Q: The target is an HPr domain-containing protein from Bacillus taeanensis, and the sequence may be only one domain of it. The binder is a nanobody, a single antibody domain that makes contact mainly through three loops, CDR1, CDR2 and CDR3. Both chains are numbered sequentially from their first residue.
Target sequence: MVYPKFKEEIKMKLEKHFVISEGFYTNRVFDFITLSKSVTSTITFYKDNMKANGKDMVRMMSLFLIVKKGDLISITAEGPNADAVLEEIITL
Starting nanobody: QVQLQESGGGLVQAGGSLRLSCAASGNTFSILFMGWYRQAPGKEREFVAGIVEDDILYADSVKGRFTISRDNAKNTVYLQMNSLKPEDTAVYYCAAWSESTRKIYWGQGTQVTVSS

In silico complex, binder last:
Amino acid sequence: MVYPKFKEEIKMKLEKHFVISEGFYTNRVFDFITLSKSVTSTITFYKDNMKANGKDMVRMMSLFLIVKKGDLISITAEGPNADAVLEEIITL
Amino acid sequence: QVQLQESGGGLVQAGGSLRLSCAASGNTFSILFMGWYRQAPGKEREFVAGIVEDDILYADSVKGRFTISRDNAKNTVYLQMNSLKPEDTAVYYCAAWSESTRKIYWGQGTQVTVSS
């Protein structure tokens, strides 16, 4: 029998991808930042060689300003409820 | 409506310096982010530097050589470009995010040409 500490602190790191569609609105970046600040999970956005913590306004705005139709955006969420958080981001 | 006007571009020899300015006019009340992007011929537009309040970000390729600053009273952002290299040759675009309109605004661009 193993005696590790079994305090269940669920650290899930999940990743989802989406391709920027024709109907993408750049004002959604404010909603991404707002959601990122409202949750305890760490949310990170990726485009090409850039990454931005969702709470970091200058990085988020810098990354999303040059987004165009067809661009691939990757999102990771780490922490409690990561799956639910990712689903909420995608539906924004 | 926000209008952005860049100035300060030109031809300069490698190792030289230029200072770009971008003046915002119109409904500038809630401009939150201002930044510089550049596009070389045949390449995608890329990030150079950005500023929100006191938070500043530089692209790795310009860090240590370029300095962004902002004068909120004049609604103007500056890009001091030192130690210029031929690979810095591009059209430089000013960009701004307005919180109140939730829109992005772009300038028309200013050409920077760095000769060897």
What does the binding site look like?

A: It is mostly helical and largely greasy. Thr26, Asn27, Phe30 and Asp31 line one part; Met57, Val58, Arg59, Met61, Ser62, Leu65 and Ile66 line another, with Met50 and Lys68 nearby. In the starting model, the binder's Leu32 and Phe33 (CDR1), Val52 and Leu57 (CDR2) and Trp97 (CDR3) cover the greasy surface. The binder's Arg102 pairs with the target's Asp31, and its framework Glu44 with the target's Lys68. Structures and effects alike are computed: each verdict here rests on how a model scores the predicted interface, not on a measurement. Whether any of these designs really binds is unknown.

Q: Start with Arg102→Ile in CDR3. The arginine packs on the target's Asn27, hydrogen-bonds to that residue's backbone and forms a salt bridge with Asp31. Claim: this variant and the working design, here the starting nanobody, are predicted to bind about equally. True or false?

A: False; the variant is predicted to bind far worse, so the starting nanobody stays the working design. The model finds no dependable placement for Ile102, so its contacts can't be read. A likely reason is that isoleucine has no charge to offer Asp31.

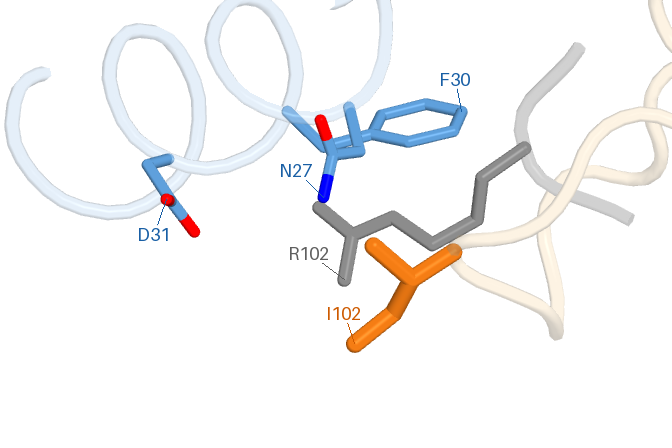
Arg102→Ile, old side chain gray and new one orange, beside the target's Asn27, Phe30 and Asp31 in blue. Only one of the repeated predictions is pictured each time, with dashes for its possible hydrogen bonds; the text goes by what most predictions agree on, which may be fewer bonds.

Q: Consider Trp97→Tyr, also in CDR3. The tryptophan spreads over the target's Thr26, Val29, Phe30, Met61 and Leu65. Does the substitution raise, lower or preserve predicted binding?

A: It preserves it, to within a small difference, and the working design is unchanged. Tyr97 keeps only Phe30 and Met61. Tyrosine is smaller but still aromatic, which may be enough here.

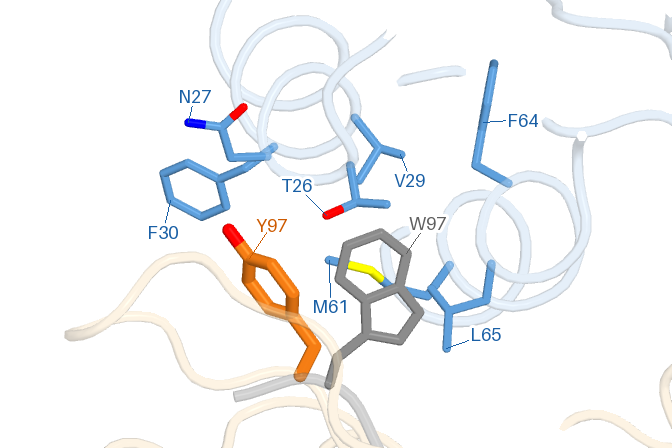
Trp97→Tyr near the target's Thr26, Phe30, Met61 and Leu65.

Q: The next design pairs Gly50→Lys in CDR2 with Ser98→Gly in CDR3. Gly50 only grazes the target's Val58, and Ser98 only grazes Phe30. Label it as a predicted gain, loss or neutral.

A: Loss, and a large one in the prediction; the working design stays as it was. Neither new residue can be placed with confidence. A long, charged lysine may fit poorly where a glycine sat near Val58, but the two substitutions came together, so the blame can't be assigned.

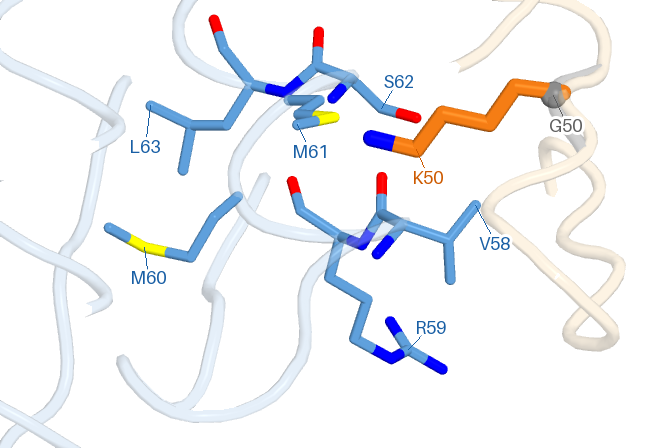
Gly50→Lys, with the variant laid onto the earlier design's pose, near the target's Val58, Arg59 and Ser62.

Q: Now Phe33→Tyr in CDR1 with Ser98→Leu in CDR3. Phe33 packs on the target's Val58, Met61, Ser62 and Leu65, while Ser98 still just grazes Phe30. Which describes the variant better: a predicted stronger binder than the working design, or a weaker one?

A: A stronger binder, by a plain margin in the prediction, and it becomes the working design. Tyr33 keeps all four packing contacts and adds a hydrogen bond to Ser62. Leu98 has no steady contact with the target. The polar hydroxyl of tyrosine plausibly helps beside Ser62, though the pair was not separated.

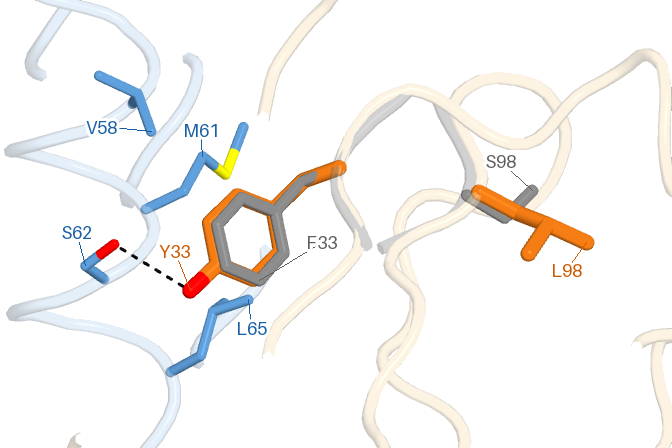
Phe33→Tyr and Ser98→Leu, with the target's Val58, Met61, Ser62 and Leu65.

Q: Take Tyr33→Leu together with Gly50→Arg. Tyr33 has the packing and the Ser62 hydrogen bond just described; Gly50 lightly touches the target's Val58 and Ser62. Evaluate it: predicted better binder, worse binder or equivalent?

A: Worse binder, by a wide predicted margin, so Tyr33 and Gly50 stay. The model settles on no reliable position for either new side chain. Leucine cannot replace the tyrosine's hydrogen bond, and arginine brings bulk and charge to the glycine's place; either could contribute.

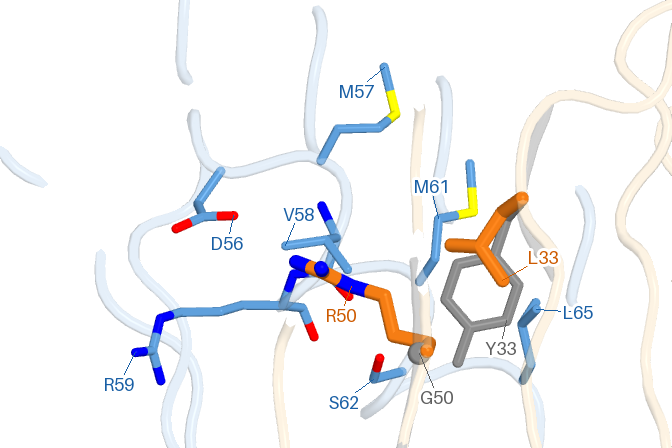
Tyr33→Leu and Gly50→Arg, with the variant laid onto the earlier design's pose, near the target's Val58, Met61, Ser62 and Leu65.

Q: Val52→Leu is a single substitution in CDR2. The valine packs on the target's Met57 and Val58. Does the variant show enhanced predicted affinity over the working design?

A: No, it is comparable, and the working design keeps Val52. Leu52 packs on the same two residues. One greasy side chain replaces another of similar size, which probably explains the small effect.

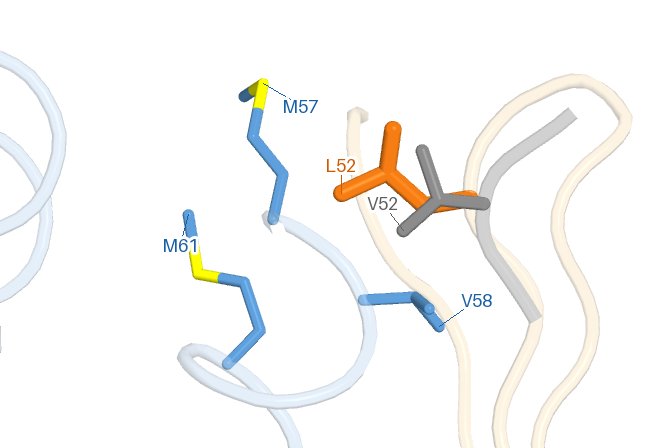
Val52→Leu against the target's Met57, Val58 and Met61.

Q: Return to position 102 with Arg102→Gly. In the working design the arginine packs on the target's Phe30, hydrogen-bonds to the backbone of Asn27 and forms a salt bridge with Asp31. Claim: the variant and the working design are predicted to bind about equally. True or false?

A: False; the variant is predicted to bind better, and it becomes the working design. Gly102 gives up the salt bridge, but its backbone hydrogen-bonds to Thr26. Elsewhere, the binder's Leu32 gains Met61, while Tyr37 and Ala95 gain Leu65. These gains may offset the loss, though the contacts don't fully explain why removing the arginine helps.

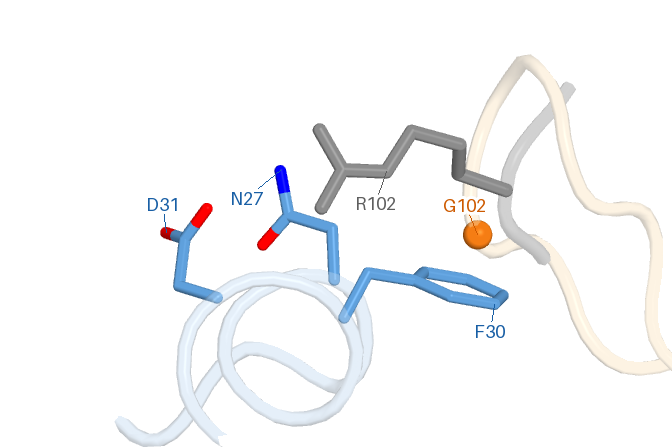
Arg102→Gly near the target's Asn27, Phe30 and Asp31.

Q: Consider Asp55→Asn in CDR2 with Gly102→Leu in CDR3. Asp55 packs on the target's Val58, and Gly102 has its backbone hydrogen bond to Thr26. Is predicted binding raised, lowered or preserved?

A: It is lowered, and strongly, so neither substitution is carried forward. Asn55 still packs on Val58, but Leu102 has no steady contact and the bond to Thr26 is gone. The binder's Ala95 and Trp106 also lose Leu65, and Trp97 loses Phe64. The bulk of leucine may disturb this loop, but the part played by Asn55 is unknown.

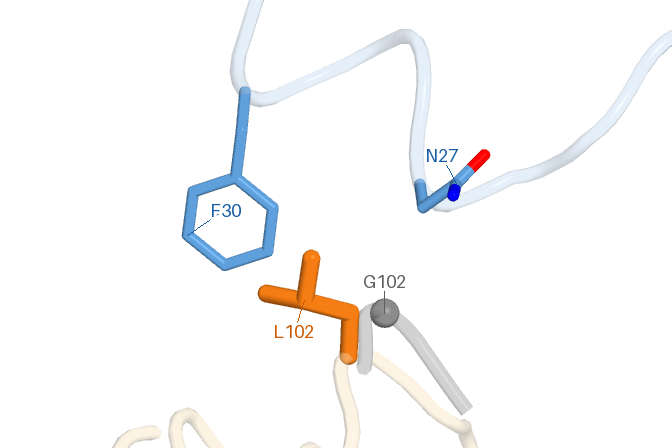
Gly102→Leu beside the target's Asn27 and Phe30.

Q: Three substitutions come next: Phe29→Ser in CDR1, Val52→Leu and Trp97→Ile. Phe29 has no steady target contact. Val52 packs on Met57 and Val58, and Trp97 on Thr26, Val29, Phe30, Met61, Phe64 and Leu65. Would you label the design a predicted gain, loss or neutral?

A: Neutral, as predicted, and the working design stays. Leu52 keeps its contacts, while Ile97 retains only Met61 and Leu65. The binder's Leu32 trades Met57 for Phe30. Isoleucine is smaller than tryptophan but still greasy, which may soften the loss; the combined result can't show each substitution's share.

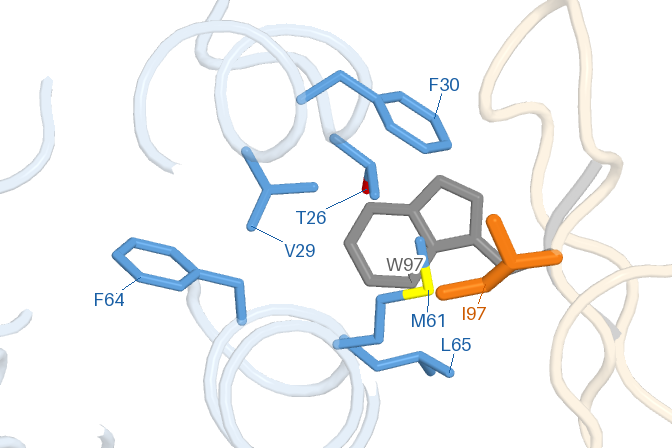
Trp97→Ile with the target's Thr26, Phe30, Met61, Phe64 and Leu65.

Q: Now Leu32→Ile, Val52→Lys and Ala95→Thr together. Leu32 packs on the target's Met57 and Met61, Val52 on Met57 and Val58, and Ala95 on Leu65. Is this a predicted stronger binder than the working design, or a weaker one?

A: A weaker one, by a large predicted margin, and the working design is kept. Yet most contacts survive: Ile32 packs on Phe30 and Met61, Lys52 on Met57 and Val58, and Thr95 on Leu65. Placing lysine's charge against a greasy patch is a plausible cost, but the other two changes may matter as well.

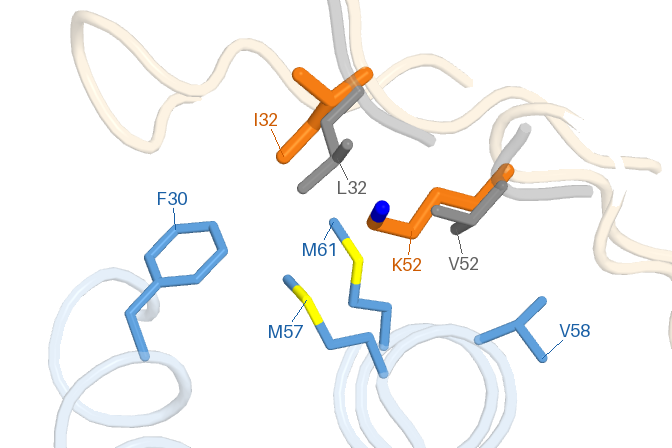
Leu32→Ile and Val52→Lys near the target's Phe30, Met57, Val58 and Met61.

Q: Gly50→Ile tests position 50 alone. The glycine only brushes the target's Val58 and Ser62. Evaluate it: predicted better, worse or equivalent?

A: Worse, and by a wide margin in the prediction, so Gly50 remains. The model gives Ile50 no trustworthy placement. With no charge involved and no second substitution, the added bulk is the likeliest problem.

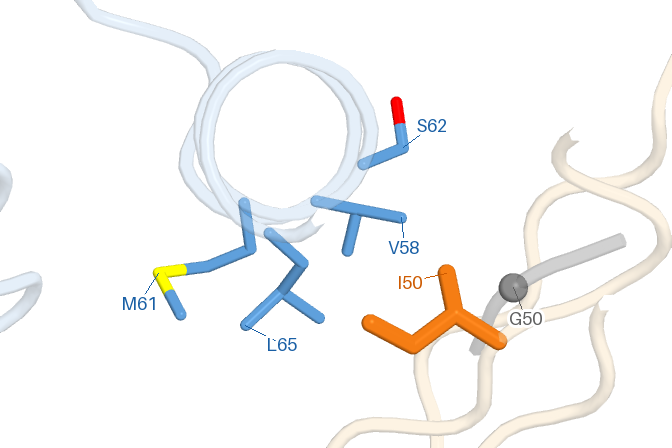
Gly50→Ile near the target's Val58, Met61, Ser62 and Leu65.

Q: What about Gly50→Thr with Leu98→Asp? Gly50 lightly touches the target's Val58 and Ser62, and Leu98 lightly touches Phe30. Is predicted affinity enhanced over the working design?

A: No, it is greatly diminished, and the working design stands. Thr50 keeps the same light touches, Asp98 has no steady contact, and the binder's Trp97 loses Phe64. These modest changes don't account for so large a drop, and the two substitutions can't be separated.

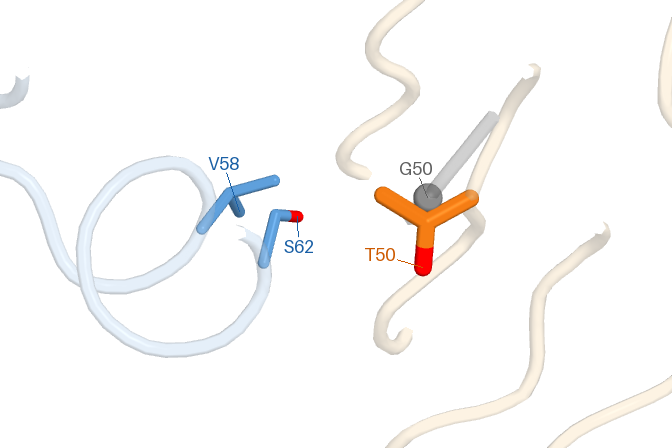
Gly50→Thr near the target's Val58 and Ser62.

Q: The next design combines Tyr33→Glu, Asp55→Glu and Gly102→Tyr. Tyr33 packs on the target's Met61, Ser62 and Leu65 and hydrogen-bonds to Ser62; Asp55 packs on Val58; Gly102 has its backbone bond to Thr26. Claim: it is predicted to match the working design. True or false?

A: False; it is predicted to bind far worse, and nothing is carried forward. None of the three new residues has a dependable position. Glutamate at 33 would put a negative charge where an aromatic ring met greasy residues, a plausible fault, though not one isolated here.

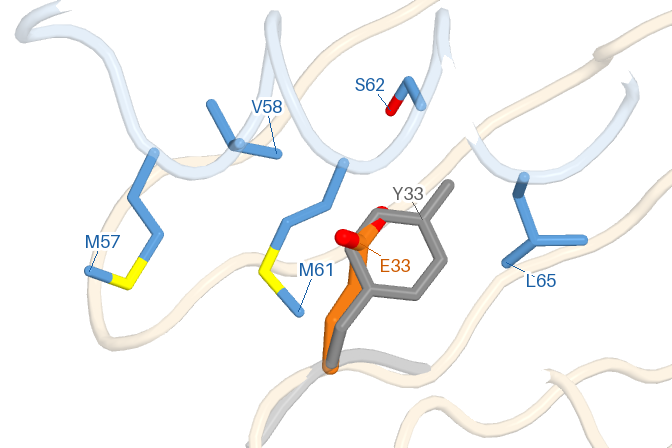
Tyr33→Glu, with the variant laid onto the earlier design's pose, near the target's Met61, Ser62 and Leu65.

Q: Consider three CDR3 substitutions: Trp97→Ile, Gly102→Arg and Ile104→Ala. Trp97 covers the target's Thr26, Val29, Phe30, Met61, Phe64 and Leu65; Gly102 has its backbone bond to Thr26; Ile104 packs on Thr26 and Leu65. Does predicted binding rise, fall or hold?

A: It rises, by a plain margin, and this becomes the working design. Ile97 packs on Thr26, Phe30, Met61 and Leu65. Arg102 packs on Asn27 and Phe30, shares a backbone-to-backbone hydrogen bond with Asn27 and restores the Asp31 salt bridge. Ala104 makes only light contact. The opposite charges of Arg102 and Asp31 may help, but the gain belongs to the trio.

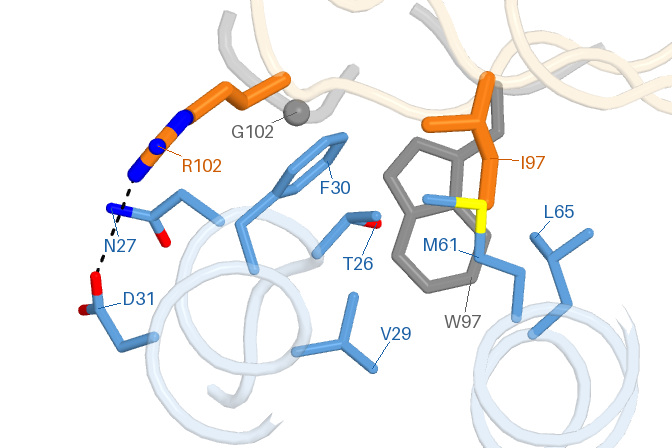
Trp97→Ile and Gly102→Arg with the target's Thr26, Asn27, Phe30, Asp31 and Met61.

Q: Now Thr28→Ile in CDR1 with Val52→Leu. Thr28 has no steady target contact, and Val52 packs on Met57 and Val58. Label the design as a predicted gain, loss or neutral.

A: Neutral in the prediction, so the working design is unchanged. Ile28 still makes no steady contact. Leu52 adds Met61 to its two contacts, while the binder's Leu32 loses Met57. That exchange may roughly cancel.

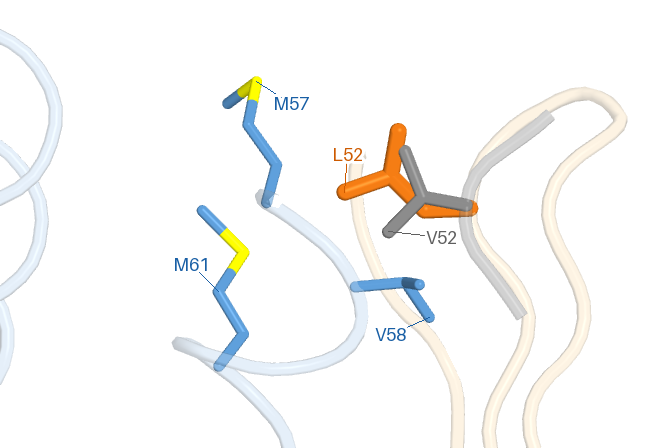
Val52→Leu with the target's Met57, Val58 and Met61.

Q: Gly50→Tyr and Val52→Ile come together in CDR2. Gly50 lightly touches the target's Val58 and Ser62; Val52 packs on Met57 and Val58. Which is the better description: a predicted stronger binder, or a weaker one?

A: A weaker one, by a large predicted margin, and the working design stays. The whole binder shifts. Tyr50 grazes Arg59 and Ser62, Ile52 packs on Val58 and Arg59, and the binder's Asp55 gains a salt bridge with Arg59. Meanwhile Leu32 gives up Phe30, Met57 and Met61 for Val58. Tyrosine's bulk may drive the shift, though Ile52 arrived with it.

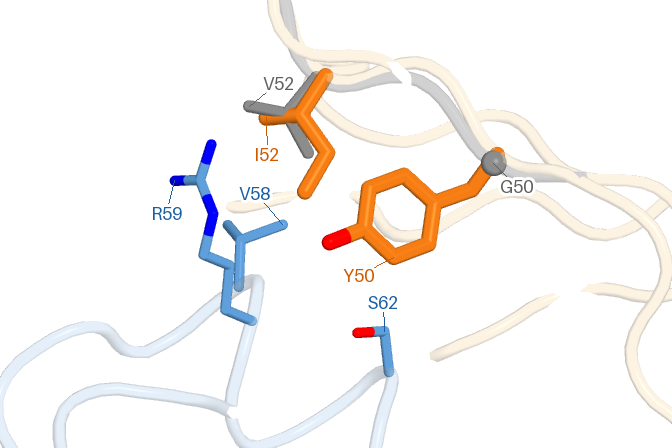
Gly50→Tyr and Val52→Ile, with the old binder laid onto the new pose, near the target's Val58, Arg59 and Ser62.

Q: Ala104→Arg changes one CDR3 residue. The alanine lightly touches the target's Thr26 and Leu65. Evaluate it: predicted better, worse or equivalent?

A: Equivalent, so the working design keeps Ala104. Arg104's side chain hydrogen-bonds to the backbone of Leu65. The binder's Ala95 regains Leu65 and Trp106 regains Ile66. These added contacts bring no clear predicted benefit, and the model doesn't show why.

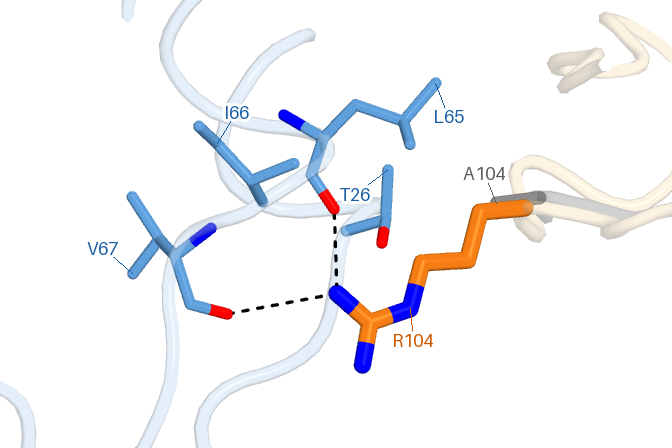
Ala104→Arg near the target's Thr26, Leu65 and Ile66.

Q: Which design ends up as the overall best?

A: The one carrying Tyr33, Ile97, Leu98 and Ala104, with arginine back at 102. It is predicted to be far better than the starting nanobody, with a confidently modelled interface.
Final nanobody: QVQLQESGGGLVQAGGSLRLSCAASGNTFSILYMGWYRQAPGKEREFVAGIVEDDILYADSVKGRFTISRDNAKNTVYLQMNSLKPEDTAVYYCAAILESTRKAYWGQGTQVTVSS

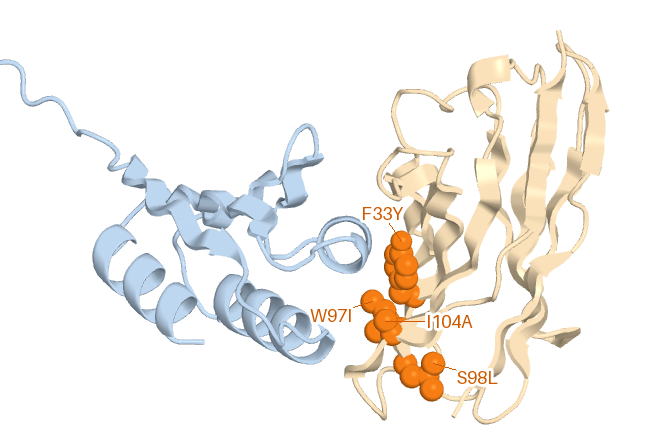
The whole final complex, target pale blue and binder pale orange, with the side chains that differ from the start as orange spheres.

Q: So what does this target want from a binder?

A: The predictions favor a greasy surface with a few well-placed polar partners. At 33, they favor an aromatic side chain that also offers a hydroxyl near the target's Ser62; designs with leucine or glutamate there fare far worse, always alongside other changes. At 52, valine and leucine serve about equally against Met57 and Val58, while the designs with lysine or isoleucine fall well behind in company with other substitutions.

Position 50 favors glycine. Every replacement tried there accompanies a large predicted loss, and isoleucine does so alone, so added bulk is best avoided. At 97, tyrosine matches tryptophan, and isoleucine is tolerated in combination, so a large aromatic isn't essential near Phe30 and Met61.

Position 102 depends on its surroundings. Arginine can pair with Asp31, and glycine can also work, but isoleucine alone, and leucine or tyrosine in combination, go with large losses. At 104, alanine and arginine are about equal in the final setting. Around these, Leu32, Leu57, Tyr37, Phe47 and Trp106 supply packing, and Glu44 offers a negative charge to the target's Lys68. Of these, only Leu32 was varied, and not by itself, so the importance of the others is inferred from their modelled contacts.